# Shaping a minibinder against a DUF1844 domain

The binder covered a largely helical surface of a DUF1844 domain-containing protein from a Myxococcales bacterium. Leucines and aromatic side chains lay across this surface, with charged residues and proline-rich loops around them.

Target sequence: MTAPEPSLSDLAEFIAALALAAMGRSPIPGEELPVDRDRAQWLIGLIGKLEASLGPQVDATERQQIVQVLSQLRGLYAKL

Starting minibinder, 92 residues: MTEEEREEVKEEIEKFFKGSGKAKKFIDIVNYWYELGPGTDAVLTFMLVLIKYPNKSKEEIVEILEKELNKSENPEEFKEVLSILIEGKEEA

The two are predicted to dock like this:
Amino acid sequence: MTAPEPSLSDLAEFIAALALAAMGRSPIPGEELPVDRDRAQWLIGLIGKLEASLGPQVDATERQQIVQVLSQLRGLYAKL
Amino acid sequence: MTEEEREEVKEEIEKFFKGSGKAKKFIDIVNYWYELGPGTDAVLTFMLVLIKYPNKSKEEIVEILEKELNKSENPEEFKEVLSILIEGKEEA
Repeated sequence: MTAPEPSLSDLAEFIAALALAAMGRSPIPGEELPVDRDRAQWLIGLIGKLEASLGPQVDATERQQIVQVLSQLRGLYAKL
Repeated sequence: MTEEEREEVKEEIEKFFKGSGKAKKFIDIVNYWYELGPGTDAVLTFMLVLIKYPNKSKEEIVEILEKELNKSENPEEFKEVLSILIEGKEEA
């Protein structure tokens, strides 16, 4: 019986949640967290490296989702 | 990854995602893939180290991940993930 493996999209989603938290956005509605700009920048950069490492075998829809997440995070980071 | 480490990280995921639907998703991933063996260890370890040590620097996280590499049954996959995520791709 085969089991699912983590996808790069799942990893990117996880890192994105941590990056949002580093930018002060808790995954829990109504909570605010301290901003750590260096950590946010590094985590966003990790997602960028994941996107750049995608091979042709990655579904086009999954690639586009990672690209959109990255764009949104960079936009938020610029407004800090 | 030891069972004790897995349980500790699940606690960190619950704390971080408490009150959101993502907690269940990521805890299910940790439980399911960890029990399948070392083929998922590199990615799971990376996810877990990031959430477990929110105040550690990039350099400290890299050192922790290198330590986990020495424990891995699949060190080549772990090294590949580390080189992509930490050093970045050098000019091709």

All structures and outcomes here came from computational prediction, and real binding may differ. Each variant carried two substitutions in the binder and was compared with its parent, the best design up to that point.

## Around the target's R39, F14 and E13

The first variant, P54V/K56L, was predicted to be very harmful. In the starting design, the backbone of binder P54 hydrogen-bonded to target R39, which binder K56 only grazed. The variant could not be placed on the target with confidence, so its contacts were unknown. Replacing a rigid proline and a charged lysine may have disturbed this binder loop.

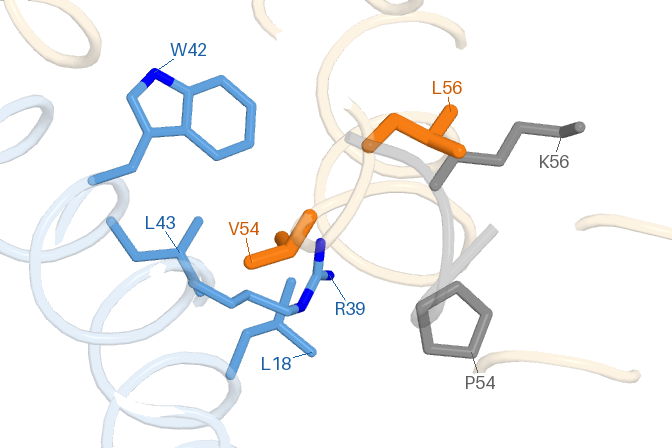
P54V/K56L laid onto the parent's pose near target L18, R39, W42 and L43, with old side chains gray, new ones orange and target residues blue. Throughout, dashed lines are the polar contacts of just the one model drawn; some don't hold up in repeat predictions, and the text doesn't count them.

F26V/M47I was also far inferior by the score. Binder F26 had rested against target E13 and F14, and binder M47 against target L11 and F14. Again no reliable pose emerged. Valine and isoleucine branch close to the backbone and reach less far than the residues they replaced, so the pair probably left target F14 poorly covered.

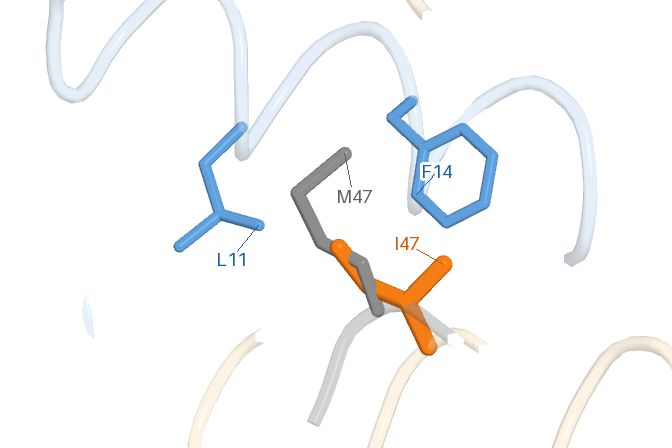
M47I beside target L11 and F14.

V9L/K22R was predicted to be helpful and became the new parent. Binder position 9 had no lasting contact with the target as either residue. Binder K22 had formed a salt bridge with target E13, whereas the arginine only brushed E13 and A17. Elsewhere, binder I29 gained contact with target P6. These changes offered no clear explanation for the improvement.

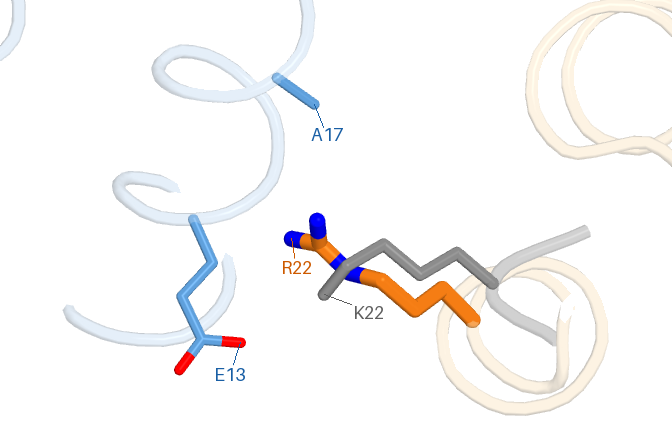
K22R beside target E13 and A17.

T40N/G88A was predicted to be harmless, but brought no gain and was not kept. Binder N40 reached target P6, which the threonine had not steadily touched, while A88 lost the glycine's faint contact with target K49. Other contacts came and went, including the loss of the hydrogen bond from binder P54 to target R39.

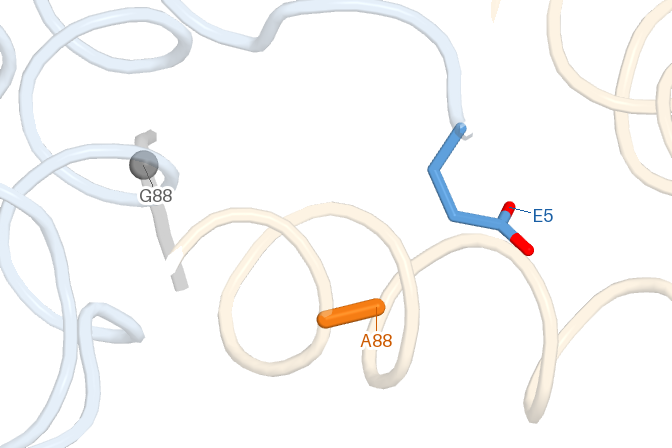
G88A near target E5, with the parent laid onto the variant's pose.

With R22M/K25R, the score stayed about level and the parent stood. Binder R25 preserved the lysine's salt bridges to target D10 and E13, as suited another long, positive side chain. Binder M22 still grazed target A17 but no longer E13. Position 22 therefore appeared not to need a positive charge.

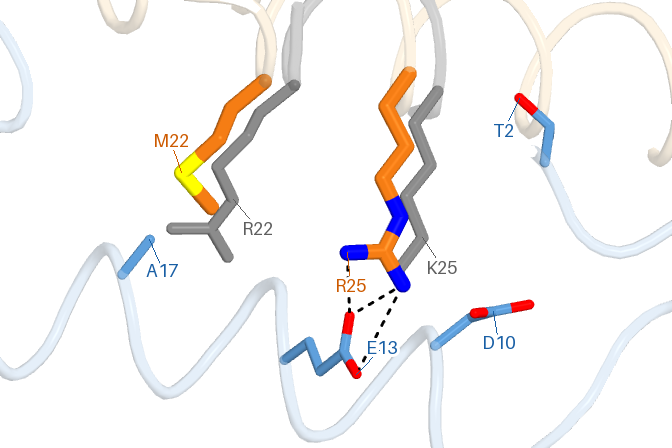
R22M/K25R with target T2, D10, E13 and A17.

## The target's L46 face and N-terminal stretch

I51W/L85N proved far inferior by the score. Binder W51 touched target F14 and L18, just as the isoleucine had, while N85 lay against target W42 in place of the leucine's light contact with L46. Binder F16 lost target A17, and binder L50 lost target L18. The bulky tryptophan may have pushed its neighbors away, or the polar asparagine may have suited its hydrophobic surroundings poorly.

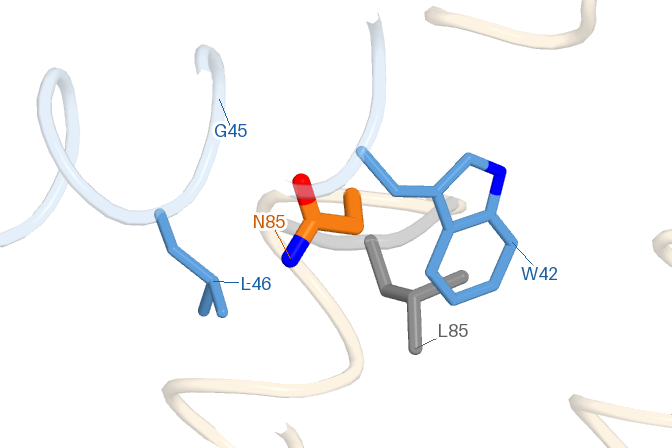
L85N near target W42, G45 and L46, with the parent laid onto the variant's pose.

D41R/G88A was superior by the score, and both substitutions were carried forward. Binder position 41 made no steady target contact before or after. A88 now sat against target L46 and K49, where the glycine had only skimmed K49, and binder W33 gained target D10. Alanine adds a methyl group and favors a helix more than glycine does. However, G88A had brought no gain alongside T40N, so it could not take the credit alone.

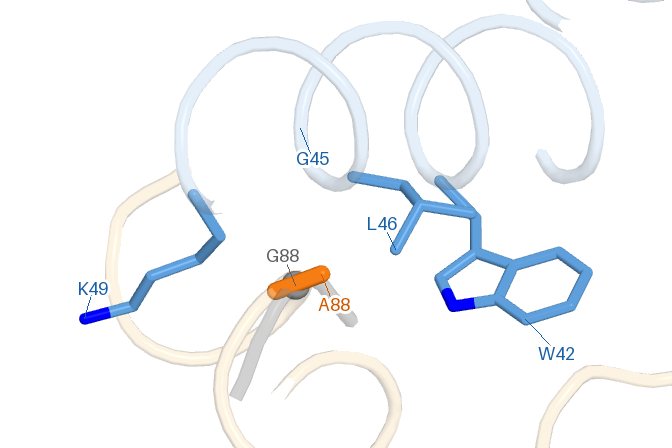
G88A facing target W42, G45, L46 and K49.

The prediction for I29F/Y53F was a harmful one. Binder position 29 lay against target D10 as either residue, and position 53 stayed at the fringe of target R39. The contacts did not explain the decline, and the pair was dropped.

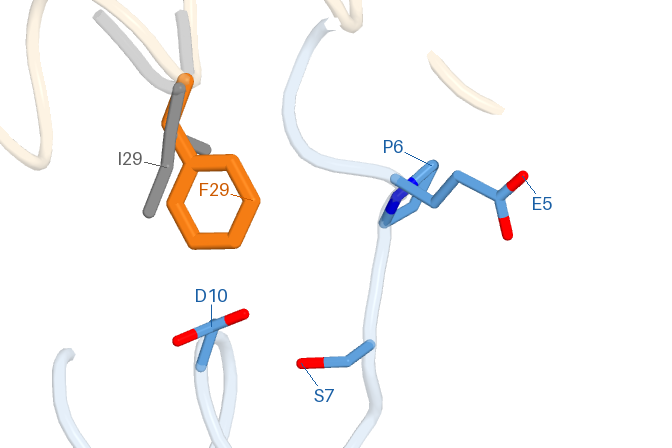
I29F beside target E5, P6, S7 and D10.

W33F/E87F was likewise inferior to the parent by the score. Binder W33 had spanned target P6 and D10, but the smaller phenylalanine reached only P6, and binder T40 lost its contact with that proline. Binder F87 still met target K49, although without the glutamate's complementary charge. Either the smaller ring or the missing charge could have been responsible.

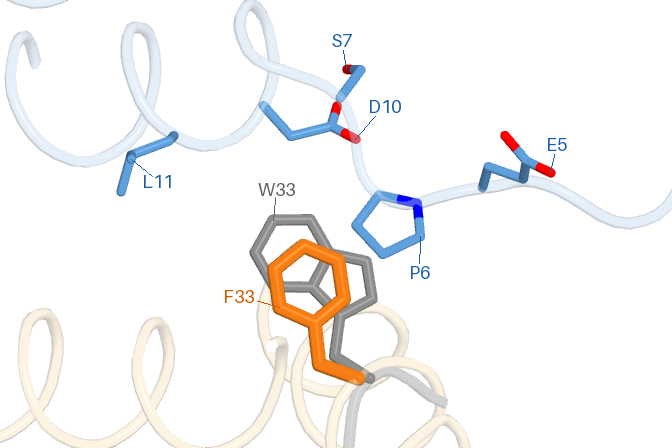
W33F beside target E5, P6, S7, D10 and L11.

I84L/E91M came out as harmless in the prediction and was not adopted. Binder I84 had nestled against target K49, L50 and L54, whereas the leucine made only glancing contacts with L46, K49, L50 and S53. Binder M91 stayed against target K49 but gave up the glutamate's salt bridge. That ion pair seemed dispensable, perhaps because water competes well for charges at the edge of an interface.

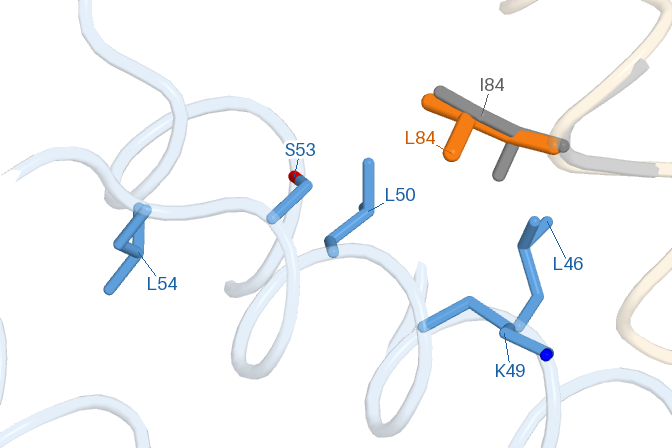
I84L among target L46, K49, L50, S53 and L54.

## The target's W42 and proline-rich loops

T40D/K58E was predicted to be harmful. Binder D40 lost the threonine's contact with target P6, and binder W33 slipped away from target D10. Binder E58 remained against target W42, as the lysine had. Both substitutions made the binder more negative near acidic target residues, so repulsion was a plausible cause. A lysine can also interact favorably with a tryptophan ring in a way that glutamate cannot.

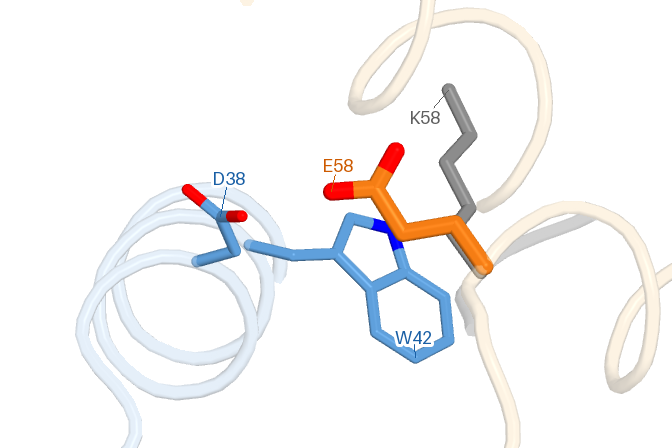
K58E beside target D38 and W42.

Y32F/A88V made little difference to the score, leaving the parent in place. Binder F32 kept the tyrosine's contact with target P4 but lost A3. Binder V88 had no steady contact where the alanine had met target L46 and K49. Neither the tyrosine hydroxyl nor the alanine's packing appeared essential.

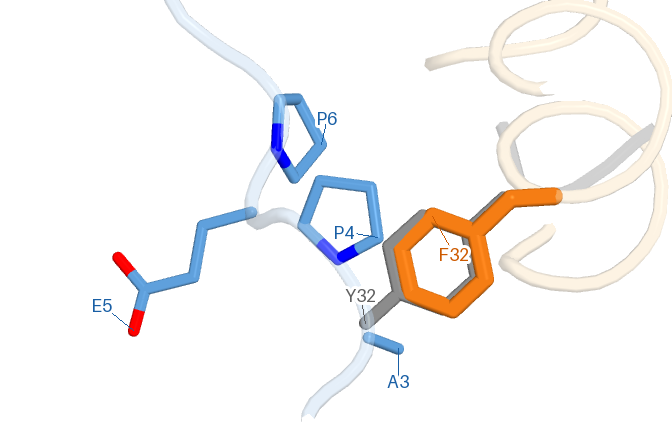
Y32F along target A3, P4, E5 and P6.

By the score, F16A/I51V was inferior. Binder F16 had filled a hydrophobic patch formed by target A17, L18, A21 and P27, and the alanine barely reached P27. Binder V51 still met target F14 and L18. The salt bridge from binder R22 to target E13 also disappeared, as did the hydrogen bond from binder P54 to target R39. Removing the ring was the likeliest cause, although the valine was not tested separately.

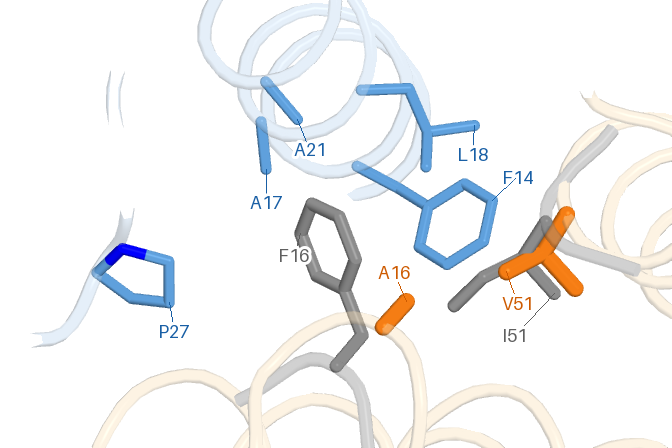
F16A/I51V with target F14, A17, L18, A21 and P27.

## Across the target's helices, from E13 to L50

R22E/K89L was predicted to be very helpful and became the parent. Binder R22, which in the outgoing parent formed a salt bridge with target E13, gave way to a glutamate that put like charges close together. Binder K89 had made no steady contact, but the leucine settled against target W42 and L46. Nearby, binder A88 gained target L50, and binder A92 gained target G45 and L46. The added hydrophobic packing probably outweighed any repulsion at position 22, though neither substitution was isolated.

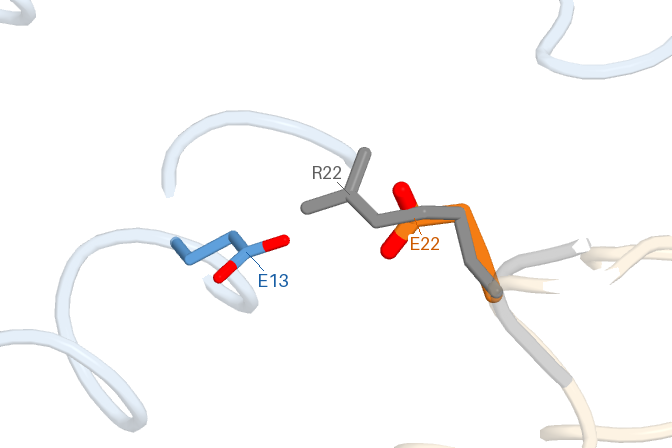
R22E beside target E13.

For L85K/A88V, the predicted effect was severely harmful. Binder L85 had lightly touched target L11, L46 and L50, and the lysine held none of them. Binder V88 met target L46 and K49 instead of L50, while binder A92 lost G45 and L46. Since A88V had been tolerated in an earlier variant, suspicion fell on the lysine. Both variants with a polar residue at position 85 had fared very badly, suggesting that the leucine supported the local packing despite its light contacts.

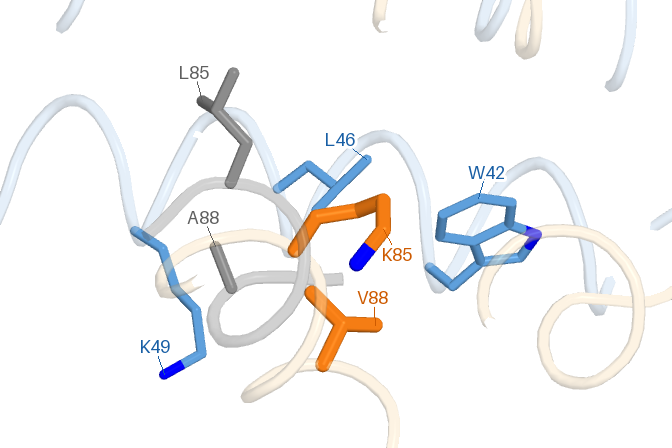
L85K/A88V near target W42, L46 and K49, with the parent laid onto the variant's pose.

Y32K/A88F was harmless by prediction, though no advance, and was set aside. Binder Y32 had packed against target P4 and hydrogen-bonded to its backbone, whereas the lysine only brushed A3. Binder F88 spread over target K49, L50, S53 and L54, where the alanine had met only L50. The gain may have offset the loss, or both positions may simply have been tolerant.

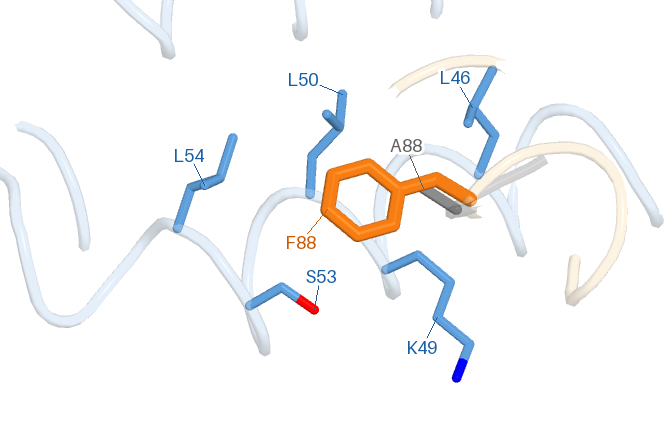
A88F against target L46, K49, L50, S53 and L54.

F17W/F46W ranked as inferior by the score. Binder W17 added target F14 to the phenylalanine's contacts with A17 and P27. Binder W46 extended from target L46 to L11, I15 and L50 as well. Meanwhile, binder W33 lost target D10, and binder A88 lost target L50. The larger rings touched more of the target but may have displaced their neighbors in doing so.

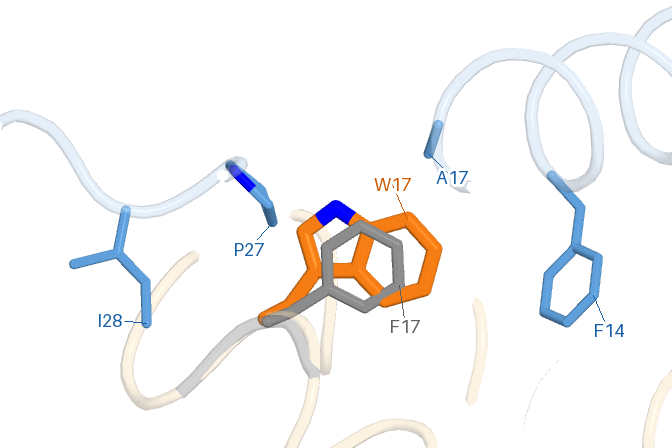
F17W beside target F14, A17, P27 and I28.

## The whole interface

The best design was the R22E/K89L variant, which differed from the start by V9L/K22E/D41R/G88A/K89L. It was far superior to the starting design by the score, and its interface was predicted with confidence.

Final sequence: MTEEEREELKEEIEKFFKGSGEAKKFIDIVNYWYELGPGTRAVLTFMLVLIKYPNKSKEEIVEILEKELNKSENPEEFKEVLSILIEALEEA

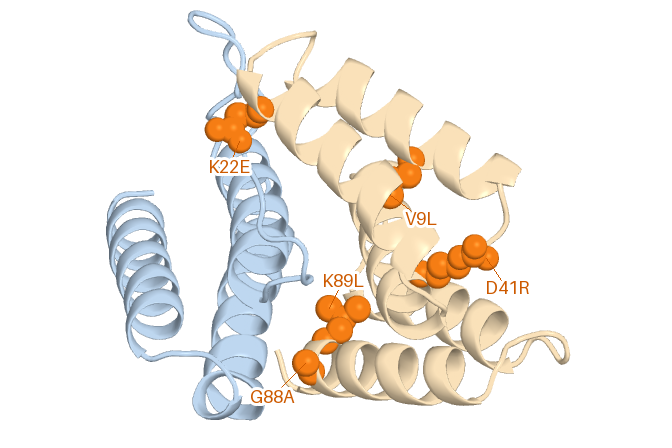
The final complex, with the target pale blue, the binder pale orange and the side chains that differ from the start as orange spheres.

The predictions favored close-fitting hydrophobic cover on two neighboring patches of the target. Around target L11, F14, A17, L18 and P27, that meant binder phenylalanines at 16, 17 and 26, with aliphatic M47 and I51. Around target W42 and L46, it meant binder F46, L50 and L89, apparently supported by a leucine at 85.

At the edges, the predictions favored a tryptophan at binder position 33 over target P6 and D10, and a lysine at 58 against target W42. Either lysine or arginine at binder position 25 paired with target D10 and E13. Binder positions 22, 32 and 88 accepted varied side chains, and salt bridges from 22 and 91 appeared optional.

The changes to avoid, each seen only as part of a pair, were polar residues at binder position 85, smaller side chains at 16, 26 or 33, and tryptophans at 17, 46 or 51. The predictions also disfavored acidic residues at binder positions 40 and 58 together, and hydrophobic replacements for P54 and K56 in the binder loop beside target R39.